Redesigning a minibinder against a bacterial peptidyl-prolyl cis-trans isomerase

Target isomerase: MPAAHILMTTTVGPMTLELDAENAPKTVENFLSYVADGFYDGTIFHRVIDNFMIQGGGFTADMEQKETKAPIENEANNGLKNAHGTIAMARTQDPHSATAQFFINVQDNDFLNHTGENMQGWGYTVFGKVTQGEDVLDKIRCVQTGGQAGHQDVPVEPIIIESVTVIDD

Starting binder: EKEKVKKQYNIMKKYMTSNLPEMEKKMGKEKAEEMMKQMEEYMENGEYDKLMALMPQIFDEFIMNQQ

Structure prediction before any mutation:
Amino acid sequence: MPAAHILMTTTVGPMTLELDAENAPKTVENFLSYVADGFYDGTIFHRVIDNFMIQGGGFTADMEQKETKAPIENEANNGLKNAHGTIAMARTQDPHSATAQFFINVQDNDFLNHTGENMQGWGYTVFGKVTQGEDVLDKIRCVQTGGQAGHQDVPVEPIIIESVTVIDD
Amino acid sequence: EKEKVKKQYNIMKKYMTSNLPEMEKKMGKEKAEEMMKQMEEYMENGEYDKLMALMPQIFDEFIMNQQ
């Protein structure tokens, strides 16, 4: 079973991720469709909370939210856990509302895991993990943050996702 | 382990305090105050399993719902 491997190049360095198309097929397909469009190029990590997660893929450095495709079904019932280093889909309160935004866990966040098919229990779909570039992840999680454009926890110096590309092993 | 729960509690408390008016609007003032009190009691008494059981609702409603 070929895993999808991606290279996420940021202004503070590269990270390699392995995506789990077997356990999160709709989520990985959706993410890769944004990658193929170049959607993530020039977006930022707009929300960084040390000891929790780093979130990106939806806003430009000017804090403008990019238009997205249709939302996808929540796949958090796939058994994958929101452990340190995993990538998962951000969403609204509707469990089935994820589009483009993602977060990378920088702590084991068990309270984000699926416990049941209800509003509070659906959790957040894990669809992969960082396999190289943990040092980059560590740099991002510790940056200085503040309020900007009505958002909290925004990196003072923008951390820009320069490109996201599929790589072959 | 206790240090991880303490860090998560501090994050949760920060966001609930910062967003109290919105929290009160969504769930009612009485319920919001009860939740904050219950959370503080669990932390003070070392009832970490019970504190962790409250976290999904709070993080989902007030921290993760900032997309």
């Amino acid at each position: 079973m070929p895993a999808a491997h991606i290279l996420m190049t940021t202004t503070v360095g590269p990270m390699t991720l392995e995506l789990d198309a077997e356990n999160a097929p709709k989520t990985v397909e959706n993410f890769l469709s944004y990658v193929a469009d170049g959607f993530y190029d020039g977006t930022i990590f707009h929300r960084v909370i040390d000891n929790f997660m780093i979130q990106g893929g939806g806003f430009t450095a000017d804090m403008e939210q990019k238009e997205t495709k249709a939302p996808i079904e929540n796949e958090a019932n796939n058994g994958l856990k929101n452990a340190h280093g995993t990538i998962a889909m951000a969403r609204t309160q509707d469990p089935h509302s994820a589009t483009a935004q993602f977060f990378i866990n920088v702590q084991d966040n068990d309270f984000l895991n699926h416990t049941g098919e209800n509003m509070q229990g659906w959790g957040y779909t894990v669809f992969g993990k960082v396999t190289q570039g943990e040092d980059v992840l560590d740099k991002i999680r510790c940056v200085q943050t503040g309020g900007q454009a009505g958002h909290q926890d925004v990196p003072v110096e923008p951390i820009i996702i320069e490109s996201v590309t599929v790589i072959d092993d | 382990e206790k240090e991880k729960v303490k860090k998560q509690y501090n994050i949760m408390k920060k966001y609930m305090t910062s967003n109290l008016p919105e929290m009160e609007k969504k769930m009612g003032k009485e319920k919001a105050e009860e939740m904050m009190k219950q959370m503080e009691e669990y932390m003070e008494n070392g009832e970490y399993d019970k504190l962790m059981a409250l976290m999904p609702q709070i993080f989902d409603e007030f921290i993760m719902n900032q997309q």

The site combined an aromatic-rich patch of the target (F52, F103, F111, L112, Y124) with charged and polar neighbors such as R47, R91, Q93, D108, D110 and D153. The 67-residue binder met it with helices 1 and 3. All structures and outcomes here were computed, and none was measured. Each round mutated the best design so far, called the template. Mutated positions are always the binder's, and the residues they touch are the target's.

Round 1. D60F+Q67E replaced a helix 3 aspartate that formed a salt bridge with R91 and hydrogen-bonded to Y124, and the terminal glutamine, which lay against A90, R91 and Q101. With both in place, the binder was predicted to fall far short of the template. It found no reliable pose. Losing the aspartate's polar bonds may have hurt, but the new glutamate could share the blame.

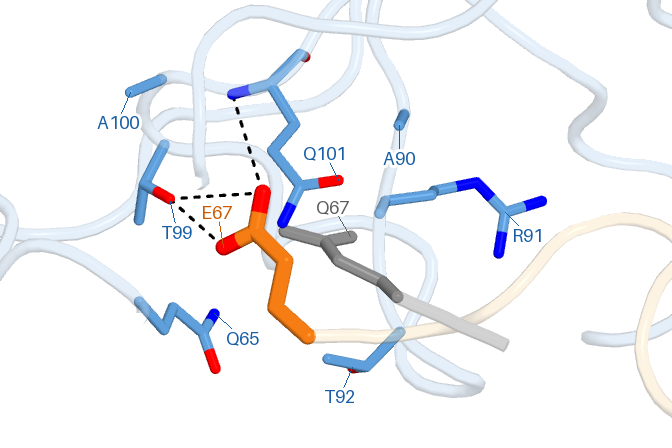
Q67E near target A90, R91 and Q101, with the old side chain gray, the new one orange and target residues blue. These views use one predicted model apiece and draw its polar contacts as dashes; a bond that most other predictions lack is treated as absent in the text.

Round 2. K7R+M55H changed a helix 1 lysine touching N51 and a helix 3 methionine touching F111. Checked in silico, the pair looked like a major downgrade. Its placement was too uncertain to read contacts from, though polar histidine may be a poor substitute for methionine against an aromatic ring.

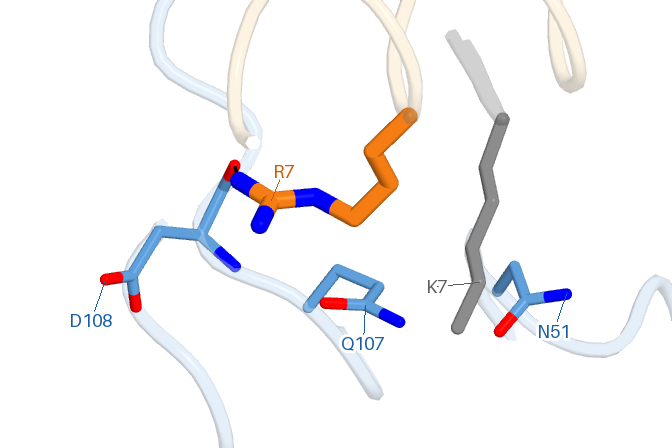
K7R near target N51, Q107 and D108.

Round 3. I11M altered a helix 1 isoleucine that rested against N51. With this mutation, the modelled binder outperformed the template and replaced it. Methionine reached target F52 and F111, and binder Q8 gained contacts with N109 and D110, although binder M64 lost touch with F52. The longer, unbranched side chain probably fitted the aromatic patch better.

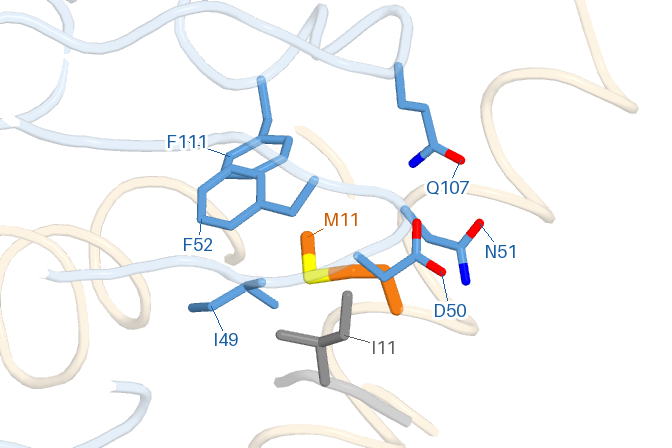
I11M near target N51, F52 and F111.

Round 4. Q8S+M52K changed a helix 1 glutamine that hydrogen-bonded to the backbone of D108, D110 and F111, and a helix 3 methionine lying against D110 and F111. Versus the template, the pair was predicted to bind worse. No dependable pose emerged. Either the lost hydrogen bonds or a charge beside F111 could have been responsible.

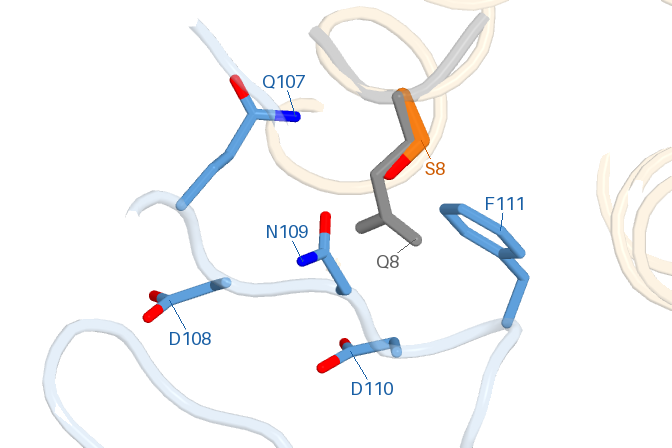
Q8S beside target D108, D110 and F111.

Round 5. Y15R+Q67R replaced a helix 1 tyrosine that touched I49 and hydrogen-bonded to R47 and D153, along with the terminal glutamine, bonded to the R91 backbone. With both arginines, the modelled binder appeared to underperform the template badly. The pose was unresolved, so repulsion from target R47 and R91 is only a possible explanation.

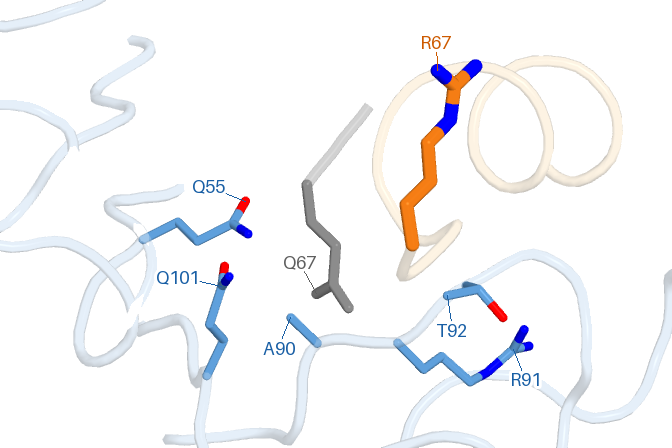
Q67R, laid onto the earlier design's pose, near target A90, R91 and Q101.

Round 6. M55L swapped a methionine touching F111 for leucine. In silico, it looked like a wash, and the template stayed. Leucine kept the contact, suggesting that either nonpolar side chain could serve there.

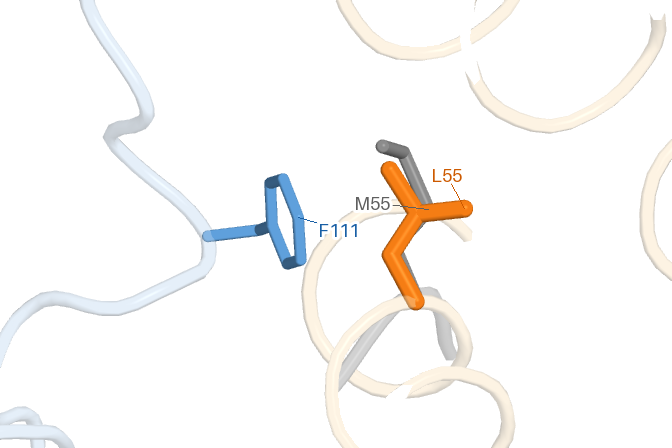
M55L beside target F111.

Round 7. Q57N+N65G shortened two helix 3 residues: a glutamine that touched and made a backbone hydrogen bond with Q120, and an asparagine against Q93. The modelled binder roughly matched the template, which was retained. N57 still touched Q120 without the bond, and G65 had no lasting contact. These polar interactions seemed to contribute little.

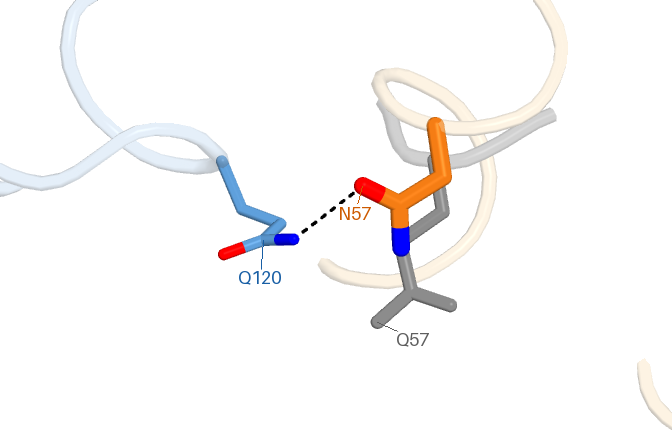
Q57N beside target Q120.

Round 8. N10R+P56A changed a helix 1 asparagine with no persistent target contact and a helix 3 proline resting on F111. Versus the template, the pair was predicted to bind far better, and both mutations were carried forward. R10 stayed clear of the target, A56 only grazed F111 and Q120, and binder Q8 gained a hydrogen bond to D110. These contacts hardly explain so large a gain. Removing proline may have steadied helix 3, but neither mutation was tested alone.

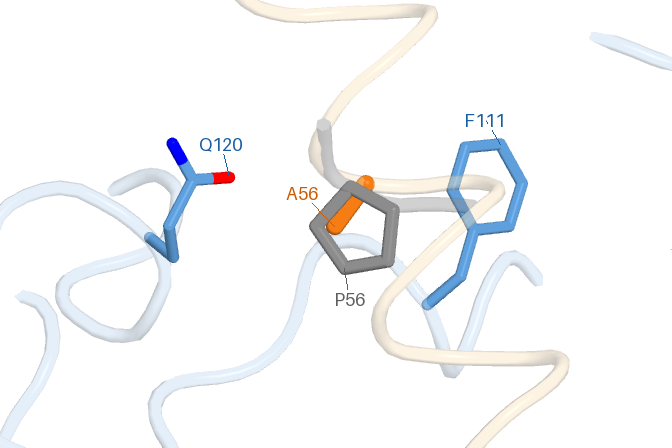
P56A near target F111 and Q120.

Round 9. M55L was tried on the new template, where the methionine still touched F111. With leucine in place, the binder appeared to match the template's predicted binding, so methionine stayed. The F111 contact again survived, consistent with a need for nonpolar character more than an exact shape.

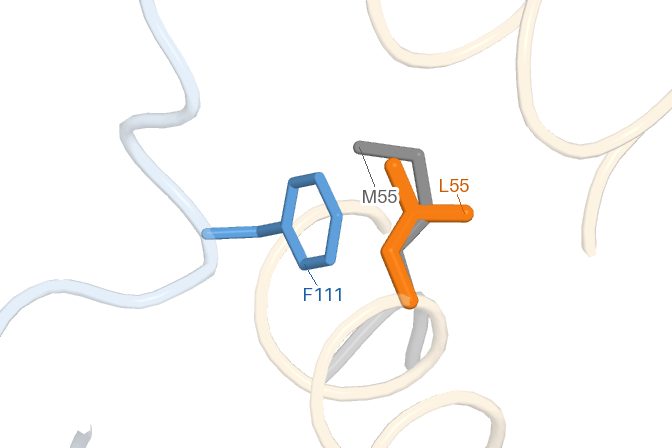
M55L against target F111.

Round 10. Q8A+Q67W replaced the glutamine bonded to D108, D110 and F111, and the terminal glutamine, now hydrogen-bonded to target Q55. Computationally, this looked like a downgrade. A8 touched only F111, W67 lay against R91, T92 and Q101 with a bond to the R91 backbone, and binder Q57 left Q120. The tryptophan's new contacts apparently did not make up for the other changes.

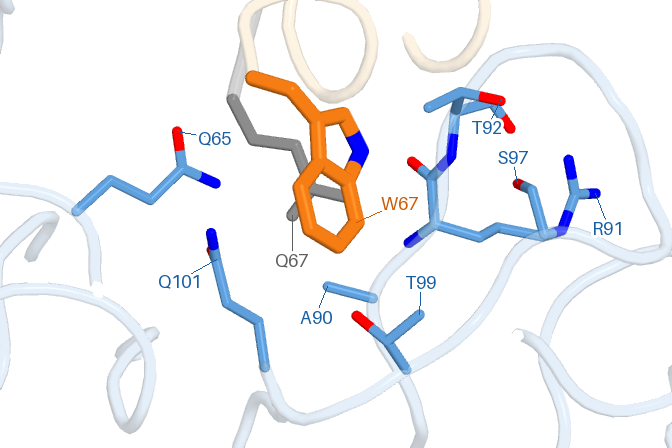
Q67W near target R91, T92 and Q101.

Round 11. I63V+M64G trimmed two helix 3 residues: an isoleucine whose backbone hydrogen-bonded to R47, and a methionine nestled among target Q55, A90, F103 and Y124. So trimmed, the modelled binder underperformed the template. V63 kept the backbone bond, but G64 merely brushed R47 and R91. Binder D60 also lost its packing with Y124, and N65 its bond to Q93. Emptying the methionine's pocket was the likelier cause.

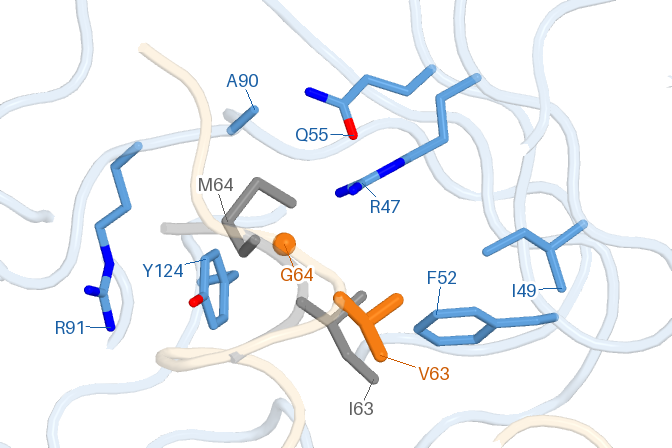
I63V+M64G near target R47, Q55, A90 and Y124.

Round 12. Q8S+N19H changed the glutamine bonded to D108, D110 and F111, and a helix 1 asparagine that only skimmed D153. Versus the template, the pair was predicted to bind better, and it became the template. S8 kept just the F111 contact and binder Q57 left Q120, but H19 lay against Q152 and D153 and hydrogen-bonded to the latter. That new grip plausibly outweighed the losses. Since Q8S was tolerated here, M52K became the stronger suspect in round 4, although the templates differed.

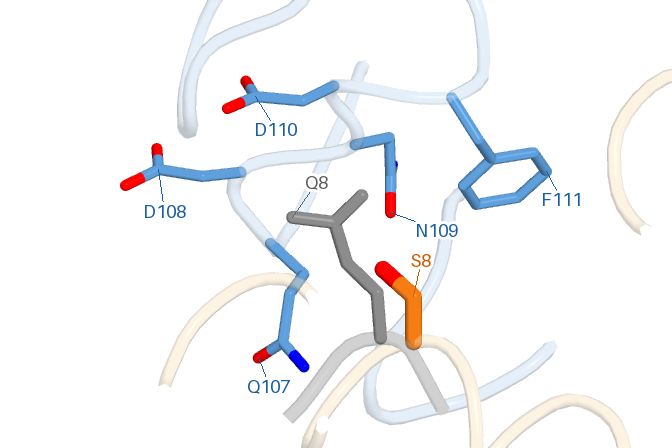
Q8S near target D108, D110 and F111.

Round 13. H19D+M64F replaced the histidine bonded to D153 and the methionine in the pocket by F103. With both in place, the binder appeared far weaker than the template in the predictions. D19 put a negative charge near D153, probably turning attraction into repulsion. F64 kept the pocket contacts and added R91, but binder D60 and N65 lost packing with Y124 and Q93, so its bulk may also have mattered.

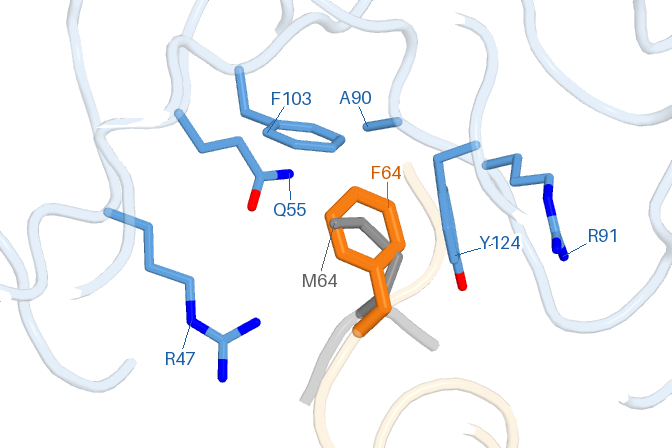
M64F among target Q55, A90, R91, F103 and Y124.

Round 14. M55H+F59R changed the methionine touching F111 and a helix 3 phenylalanine surrounded by target F52, F111, L112 and Y124. Checked in silico, the pair looked like a steep downgrade. H55 lost its target contact, while R59 left F52 and brought its charge near R91. R59 did bond to the backbone of F111 and Q120, and binder D60 regained its R91 salt bridge, but binder K4 and S8 lost D108 and F111. Polar side chains seemed ill suited to this hydrophobic patch.

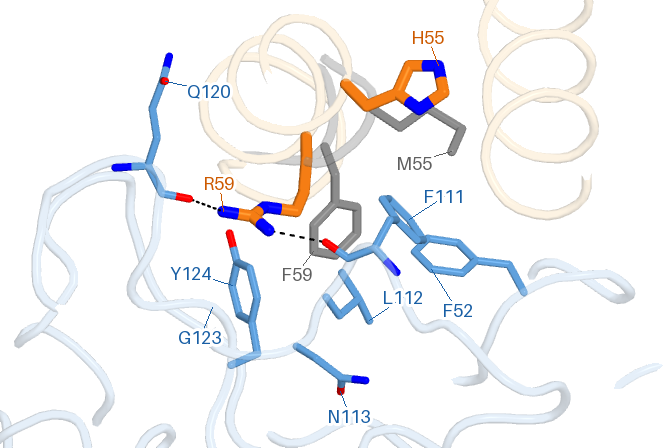
M55H+F59R near target F52, F111, L112 and Y124.

Round 15. Y15W+I63W enlarged the tyrosine touching I49 and bonded to D153, and the isoleucine whose backbone bonded to R47. With these tryptophans, the modelled binder fell behind the template. Both hydrogen bonds survived, and W63 spread over R47, I49 and F52. However, W15 no longer packed against D153, and binder M64 lost target Q55. The larger rings may have shifted the fit.

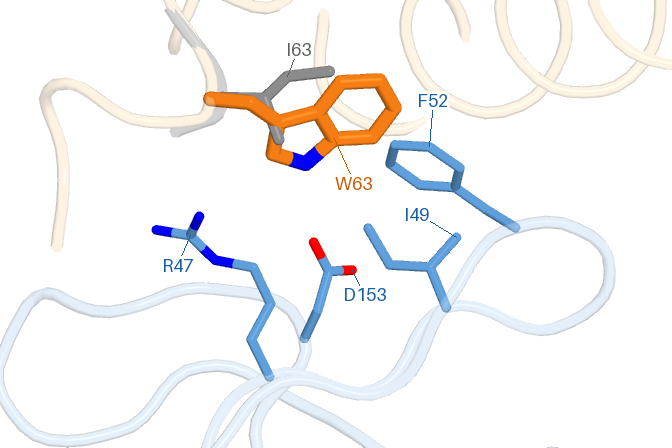
I63W near target R47, I49 and F52.

Round 16. E1N+K4H changed the N-terminal glutamate, which had no lasting target contact, and a helix 1 lysine salt-bridged to D108. Versus the template, the pair was expected to bind better, and both were kept. H4 touched and hydrogen-bonded to both D108 and D110, N1 grazed D110, and binder M11 regained N51. Bridging the aspartates and removing a nearby negative charge could each have helped.

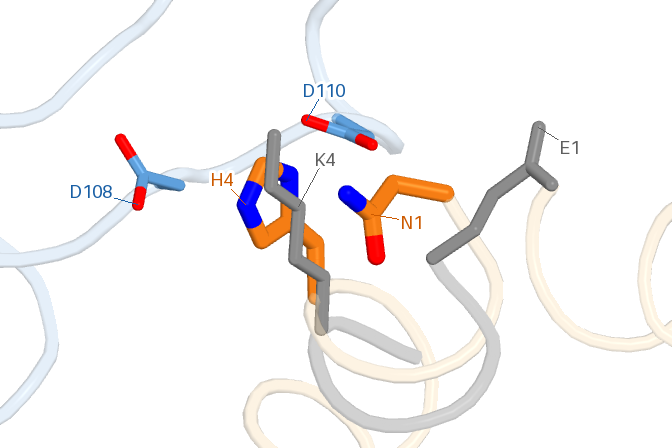
E1N+K4H near target D108 and D110.

Round 17. M52L+I63F altered the methionine against D110 and F111 and the isoleucine bonded through its backbone to R47. With both in place, the modelled binder appeared to underperform the template. The new residues kept those contacts, yet binder H19, D60 and M64 lost packing with target D153, Y124 and Q55, respectively. A small shift of the whole binder could account for this.

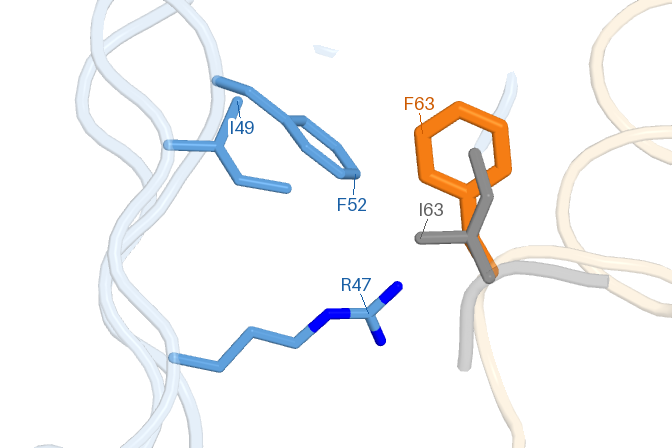
I63F near target R47, I49 and F52.

Round 18. A56V+D60Y replaced the alanine grazing F111 and Q120 and the aspartate hydrogen-bonded to Y124. In silico, this looked like a severe downgrade. V56 made fuller contact with F111 and Q120, but Y60 touched Q93 instead of Y124, and binder M55 and M64 lost target F111 and Q55. As in round 1, an aromatic ring at position 60 accompanied a large drop, though valine's poor helix propensity may have contributed.

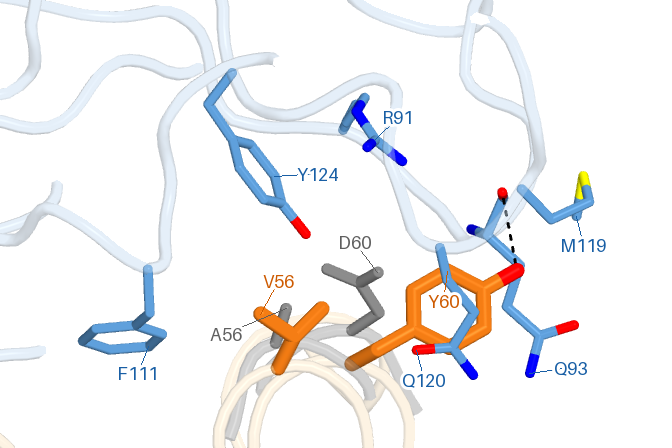
A56V+D60Y near target Q93, F111, Q120 and Y124.

The best design came from round 16 and carried E1N+K4H+Q8S+N10R+I11M+N19H+P56A. It had a confidently modelled interface and was predicted to bind far better than the starting binder.

Final binder: NKEHVKKSYRMMKKYMTSHLPEMEKKMGKEKAEEMMKQMEEYMENGEYDKLMALMAQIFDEFIMNQQ

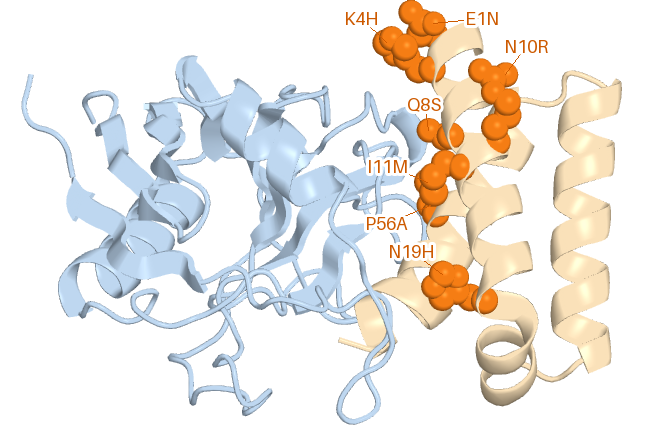
The final complex, with the target pale blue, the binder pale orange and side chains that differ from the start as orange spheres.

For this target, the predictions favored a nonpolar core around its F52, F111 and L112, supplied by binder M11, M52, F59 and methionine or leucine at 55, with M64 filling the pocket by target F103. Around that core they favored hydrogen-bonding partners: binder H4 for target D108 and D110, Y15 and H19 for D153, and D60 for Y124. Isoleucine at 63, bonded through its backbone to target R47, and alanine at 56 completed the preferred helix 3, while positions 57 and 65 tolerated smaller residues.

The predictions disfavored charged or polar side chains in the core, an acid facing target D153, aromatic rings at binder positions 60 and 63, and glycine at 64. Those cautions rest on paired mutations, so each is an inference. Only I11M improved the predicted binding in isolation.